Target (a bacterial restriction system protein with an Mrr-like N-terminal domain): MAVRDVLRDWLVEALESLGGSGSVLEVSQEVWRLHQREIESAGDLLYTWQYDLRWAATVLRKTGVLADNSRGEPWTLARAGRARVE

Starting nanobody (VHH, 122 residues): QVQLQESGGGLVQAGGSLRLSCAAAGRTDSLYRMGWFRQAPGKEREFVGTMNLKIDFAYYADSVKGRFIISRDNAKNTVYLQMNSLKPEDTAVYYCAASTRAFAVRKGYDYWGQGTQVTVSS

In silico complex, binder last:
């Protein structure tokens, strides 16, 4: 499974665990809490996972899974009526 | 590898309630998410709601929020859609869908049921 697929899953998992929204720090902490063992055991991922997580957020915004957000604002699961889903 | 079967559809008067069920069979331990969609004749399929099966987190399309509730039987691979305060515009074939991917929230579901008709009369 590609690293970008996994981080997209983990980001959505973390957001749902946090109630649908979270700051980048909160999401990062939750991803670590949920997947620390996987991150530590996957070689390069230990050093890249936070970058990969931000890349995942970008992809999820472009595909309408996450709402658009300004820099510094929380990451939020998109509302159904406003998602960019095409 | 996963088979889904909806049940519980029928005819109901506006303002009434109906509960749909979706039973999952096969390799269900790999499922992350089950969702509900609906399609009225001549219209595109519409997202209704979805549930994260790992933590029972659910959320809904704005058009049904506050009226529809997704729940799950922990002892079975079955999710439910409780539909309250039904309106004629809720009339549609309702489909259950499932995915092994967490990010398949409003689309990207791999497994689908056959659908069950819900008709809401004035």

The site centred on a target helix carrying the acidic residues D5, D9 and E16, with further contacts at L60 and a loop around R79 and A80. The binder's CDR3 covered the D5/D9 end, while CDR1 and CDR2 met E16. Numbering is sequential along each chain and follows no antibody scheme. All structures and outcomes here were computed, and none was measured in the lab.

In step 1, predicted affinity decreased as a result of R101->L. The CDR3 arginine had formed salt bridges with target D5 and D9, hydrogen-bonded to the D5 backbone and packed against M1. Leucine cannot pair with carboxylates, which probably explains why the variant had no reliable pose. The starting design stayed as the baseline.

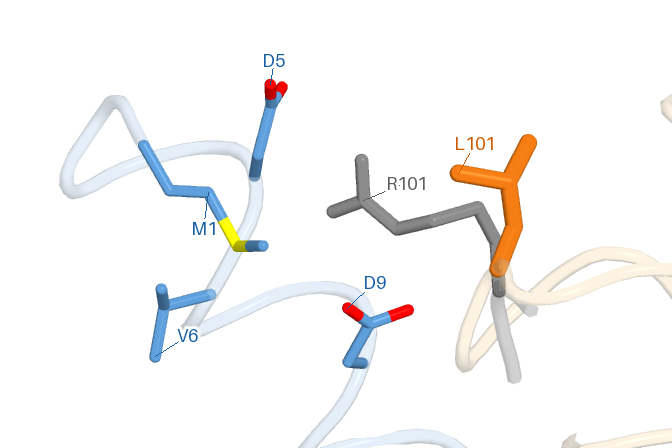
R101->L overlaid on the earlier pose near target D5 and D9, with the old side chain gray, the new one orange and target residues blue. Only one of the repeated predictions is pictured each time, with dashes for its possible hydrogen bonds; the text follows the consensus of the predictions, so the two can differ.

In step 2, modelled binding improved after K54->H/F103->Y. The CDR3 tyrosine kept the ring's packing against target R8, D9 and L60, and showed a hydrogen bond to D5 in place of the backbone one to D9. In CDR2, K54 had made no lasting contact, and histidine only grazed target E13. Binder Y59 also picked up target A80, while binder R101 left target M1. The added hydroxyl plausibly helped, but neither mutation was tested alone. Both entered the baseline.

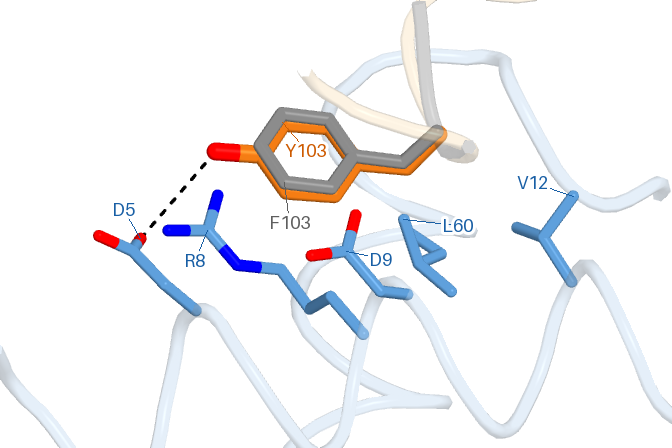
F103->Y among target D5, R8, D9 and L60.

Carrying Y32->K/F57->H/R101->I in step 3, the binder was predicted to bind far worse than the baseline. Binder Y32 had packed against target D9 and E13 and hydrogen-bonded to the latter, F57 had rested on target E16 and G19, and R101 had supplied two salt bridges. The variant could not be placed with confidence. Losing the charge at 101 was a likely contributor, given step 1.

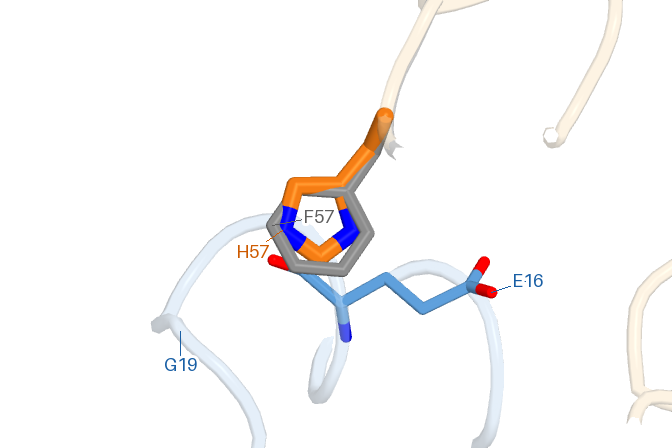
F57->H overlaid on the earlier pose beside target E16 and G19.

When R101->Y/K107->H was introduced in step 4, computed binding declined sharply, leaving no dependable pose. Binder K107 had no regular partner on the target, so suspicion fell mainly on position 101, where tyrosine could not replace the ion pairs with target D5 and D9.

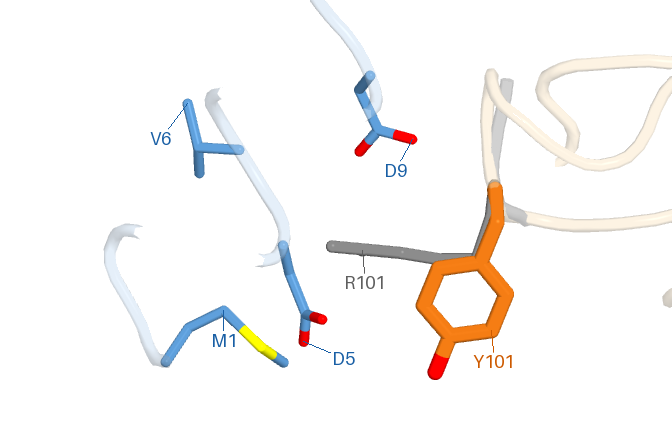
R101->Y overlaid on the earlier pose near target D5, V6 and D9.

With F57->E/Y59->F/R101->K in step 5, the modelled complex seemed more tightly bound. The pose shifted: E57 kept packing against target E16 but lost G19, F59 kept target L77 and exchanged A80 for R79, and K101 only brushed target D9. Binder N52 gained a hydrogen bond to target E13, and the binder's framework K65 came close to the like-charged target R79. With salt bridges lost and like charges brought together, these contacts did not readily explain the gain. All three mutations were carried forward.

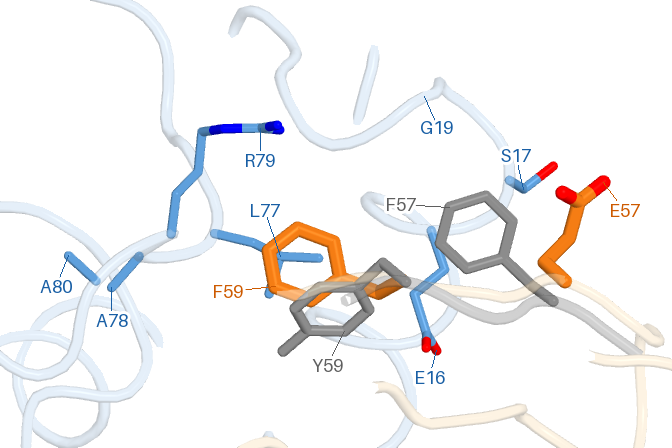
Y59->F and F57->E with target E16, G19, L77, R79 and A80.

Following F59->E in step 6, the complex showed severely impaired binding in the prediction and no clear pose. The CDR2 phenylalanine had lain against target L77 and R79. Glutamate might have paired with that arginine, but the patch apparently depended more on a broad nonpolar face.

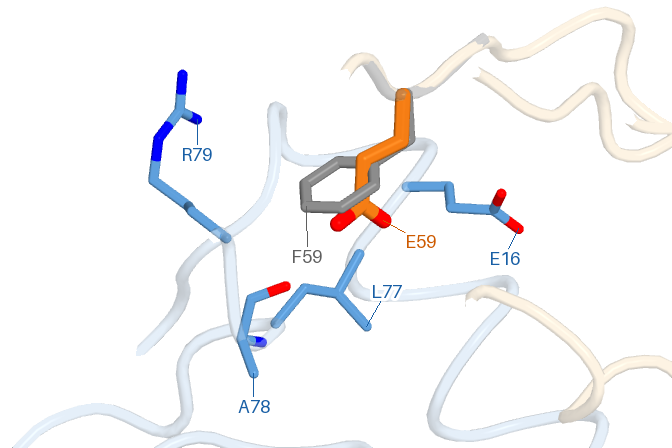
F59->E overlaid on the earlier pose near target L77 and R79.

In step 7, F59->V caused a large drop in expected affinity. Valine kept the position hydrophobic, yet the binder's placement became uncertain. A short, branched side chain probably could not span target L77 and R79 as the ring had.

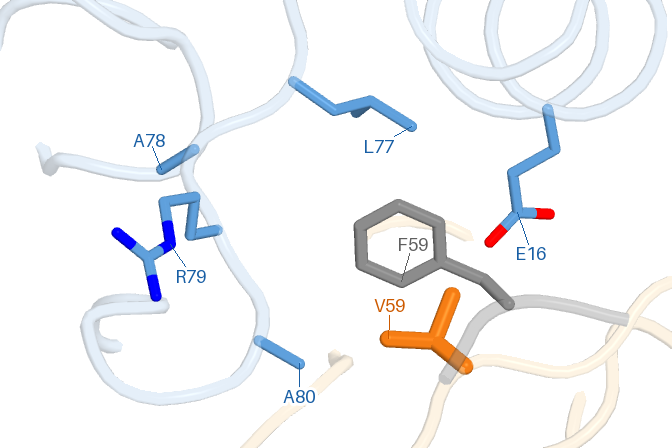
F59->V beside target L77, A78, R79 and A80.

In step 8, predicted binding improved after K101->R. Where lysine had scarcely reached target D9, the restored arginine formed a salt bridge with it and packed against D5. Since both residues are positive, the advantage likely came from arginine's longer reach and its flat guanidinium group, which pairs well with a carboxylate. This became the baseline.

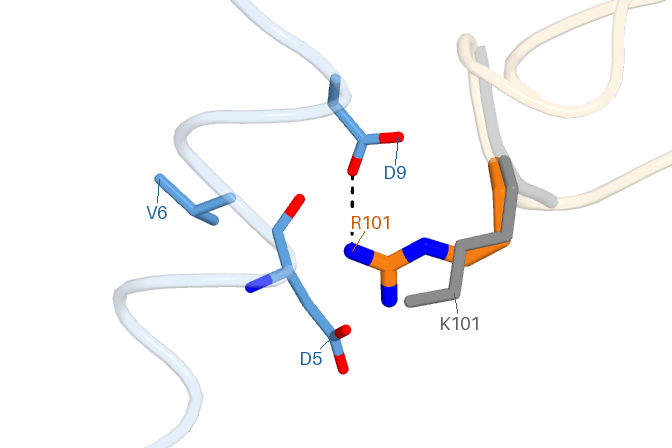
K101->R next to target D5, V6 and D9.

Carrying F59->I/R101->K/Y103->A in step 9, the binder was expected to bind much more weakly. In the baseline, F59 packed against target R79, R101 paired with target D9, and Y103 lay against target R8, D9 and L60, now with a hydrogen bond to R8. No trustworthy pose remained. Lysine had already fared worse than arginine, and removing two rings probably added to the cost.

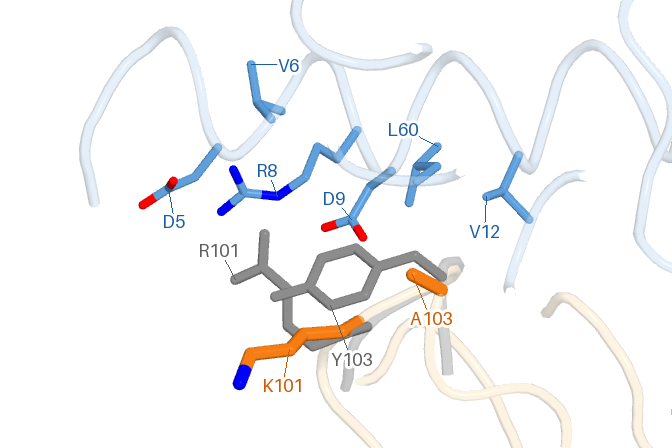
Y103->A and R101->K with target D5, R8, D9 and L60.

When Y32->S/F59->Q/Y103->H went into the baseline in step 10, modelled binding fell steeply. Three aromatics that had covered target E13, R79 and L60, respectively, became smaller polar residues, and the complex lost its defined arrangement. Reduced packing was a reasonable explanation, though the blame could not be divided.

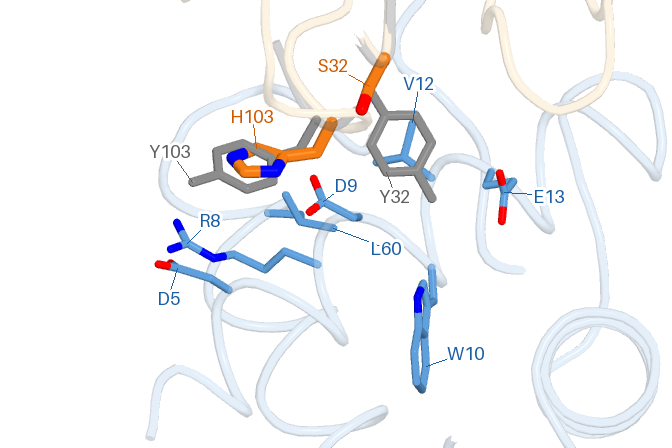
Y103->H and Y32->S overlaid on the earlier pose near target R8, D9, E13 and L60.

With Y32->F in step 11, the predicted complex seemed far more loosely bound and had no settled geometry. Phenylalanine retained the ring that had packed against target D9 and E13, and lacked only the hydroxyl. That pointed to the hydrogen bond with E13 as an important part of this CDR1 contact.

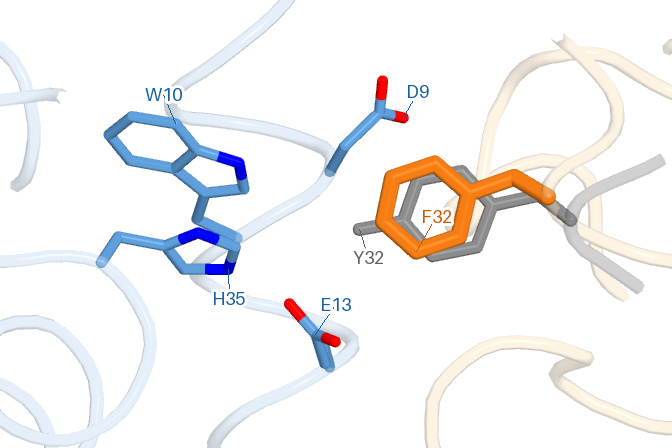
Y32->F near target D9, W10, E13 and H35.

Following E57->D/A102->V in step 12, the complex showed greatly impaired computed binding and could not be positioned reliably. Binder E57 had packed against target E16, while A102 sat against target D9 and hydrogen-bonded to it through the backbone. Valine may have crowded that close approach, or aspartate may have been too short at 57.

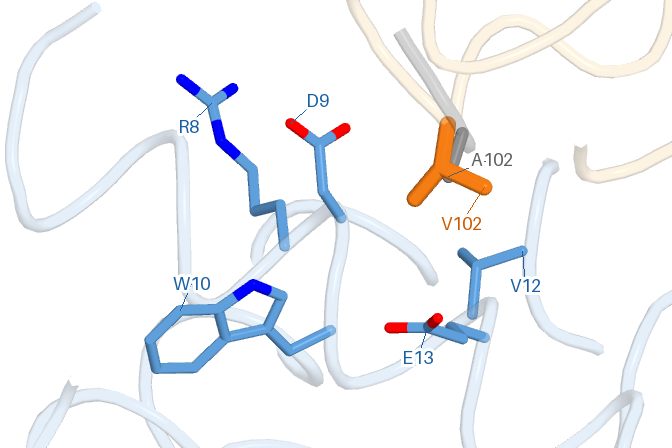
A102->V beside target D9, V12 and E13.

In step 13, as a result of E57->K/F59->Y/V105->T, predicted affinity decreased heavily. The old residues had contacted target E16, target R79 and, faintly, target V12 and V65. Lysine near E16 looked sensible by charge, and tyrosine had occupied position 59 in earlier baselines, yet no convincing pose emerged. The contacts left this result unexplained.

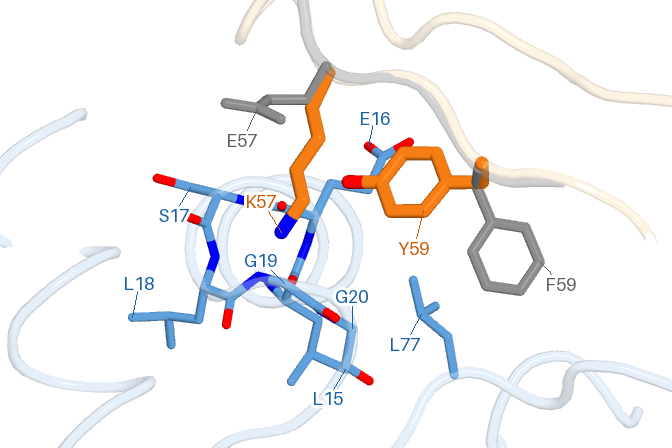
F59->Y and E57->K overlaid on the earlier pose near target E16, G19 and L77.

After N52->F in step 14, modelled binding deteriorated badly. The CDR2 asparagine had hydrogen-bonded to both target E13 and E16. A bulky ring with no donor probably fitted poorly between those carboxylates, and the binder found no clear placement.

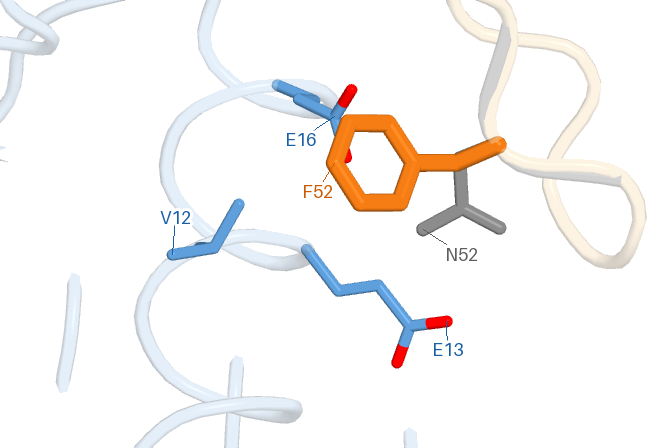
N52->F overlaid on the earlier pose near target V12, E13 and E16.

Carrying N52->D in step 15, the binder was computed to bind far worse than the baseline, again without a credible pose. Aspartate is about the size of asparagine, so bulk was an unlikely cause. It replaced the amide donor with a negative charge, which target E13 and E16 would presumably repel.

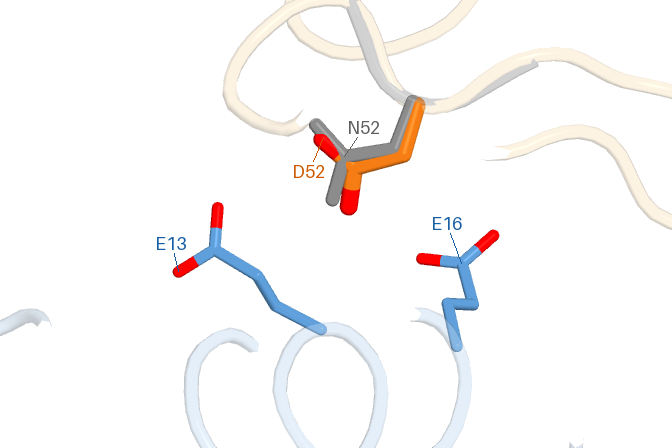
N52->D overlaid on the earlier pose beside target E13 and E16.

When F59->L/A102->G/Y103->G was introduced in step 16, predicted binding declined steeply and the pose became uncertain. The binder lost the ring against target R79, the methyl group beside target D9 and the tyrosine covering target R8, D9 and L60. Two adjacent glycines may also have made CDR3 too flexible.

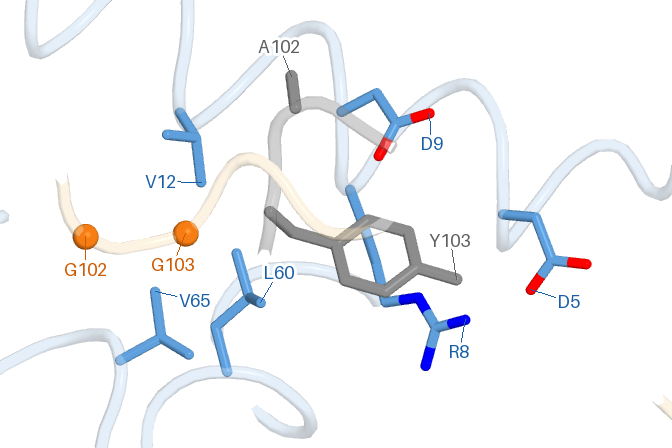
Y103->G and A102->G near target R8, D9, V12 and L60.

With I55->R in step 17, the modelled complex seemed much more loosely bound, with no firm placement. The CDR2 isoleucine had rested against target E13 and S17. Arginine offered a complementary charge for E13, but compact nonpolar packing apparently mattered more here.

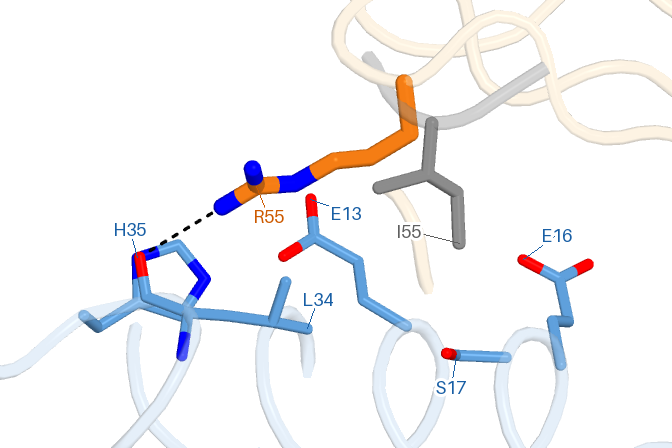
I55->R near target E13, E16, S17, L34 and H35.

Following N52->R/A102->S/R106->L in step 18, the complex showed severely impaired computed binding and no reliable geometry. Binder N52 had bridged target E13 and E16, and A102 had sat against target D9. In CDR3, R106 had packed against target R79 and A80 and hydrogen-bonded to the R79 backbone, a bond that leucine's side chain cannot make. Disturbing the helix and loop contacts together probably explained the loss.

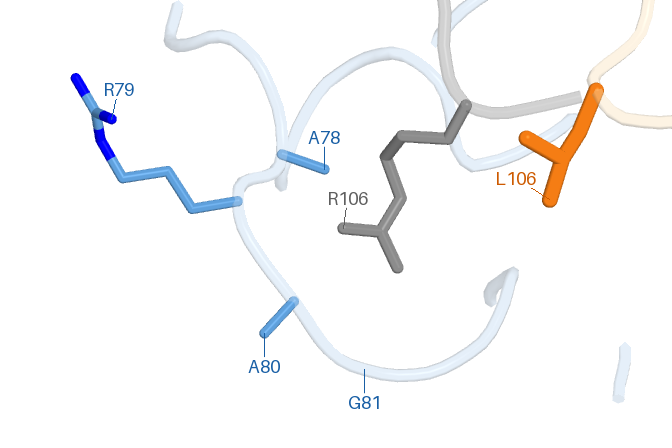
R106->L overlaid on the earlier pose beside target A78, R79, A80 and G81.

As a result of R33->K in step 19, expected affinity dropped sharply, and the binder could no longer be placed with confidence. The CDR1 arginine had formed a salt bridge with target E16. Lysine kept the charge, so the reach and shape of the guanidinium group likely mattered, much as at 101.

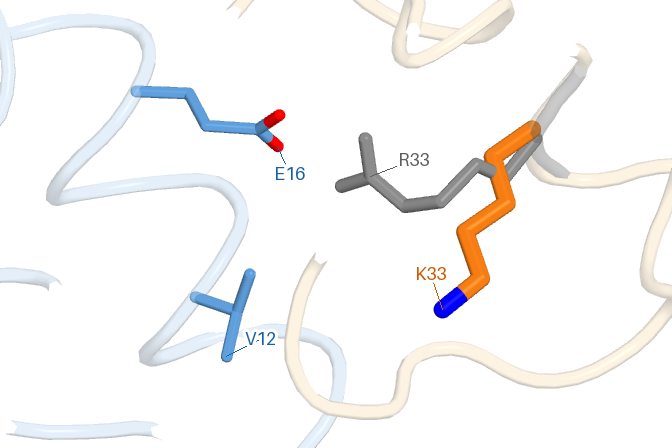
R33->K overlaid on the earlier pose near target V12 and E16.

The best design was the baseline from step 8, which carried K54->H/F57->E/Y59->F/F103->Y. It was predicted to bind far better than the start, with moderate confidence in its interface.

Final sequence: QVQLQESGGGLVQAGGSLRLSCAAAGRTDSLYRMGWFRQAPGKEREFVGTMNLHIDEAFYADSVKGRFIISRDNAKNTVYLQMNSLKPEDTAVYYCAASTRAYAVRKGYDYWGQGTQVTVSS

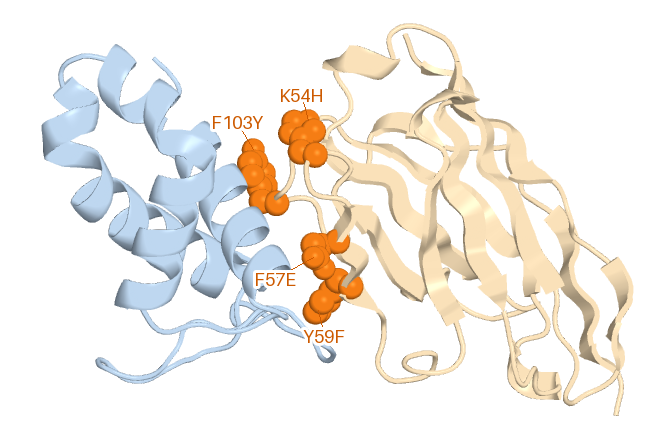
The whole final complex, with the target pale blue, the binder pale orange and the side chains that differ from the start as orange spheres.

Along the target's acidic helix, the predictions favored well-placed hydrogen-bond donors: arginine at binder position 101 for D5 and D9, arginine at 33 for E16, tyrosine at 32 for E13, and asparagine at 52 between E13 and E16. For packing, they favored isoleucine at 55 and phenylalanine at 59, the latter against target R79. The best design also had tyrosine at 103 over target R8 and L60, a small alanine at 102, glutamate at 57 and arginine at 106 on the target loop, though these positions were only changed in combinations.

The substitutions to avoid, by these predictions, were lysine or an uncharged residue at 101, lysine at 33, loss of the hydroxyl at 32, an acid or a bulky ring at 52, and a short or acidic side chain at 59. Charge matching alone was a poor guide, since arginine at 55 and glutamate at 59 both offered the opposite charge to a target neighbour and both greatly weakened modelled binding.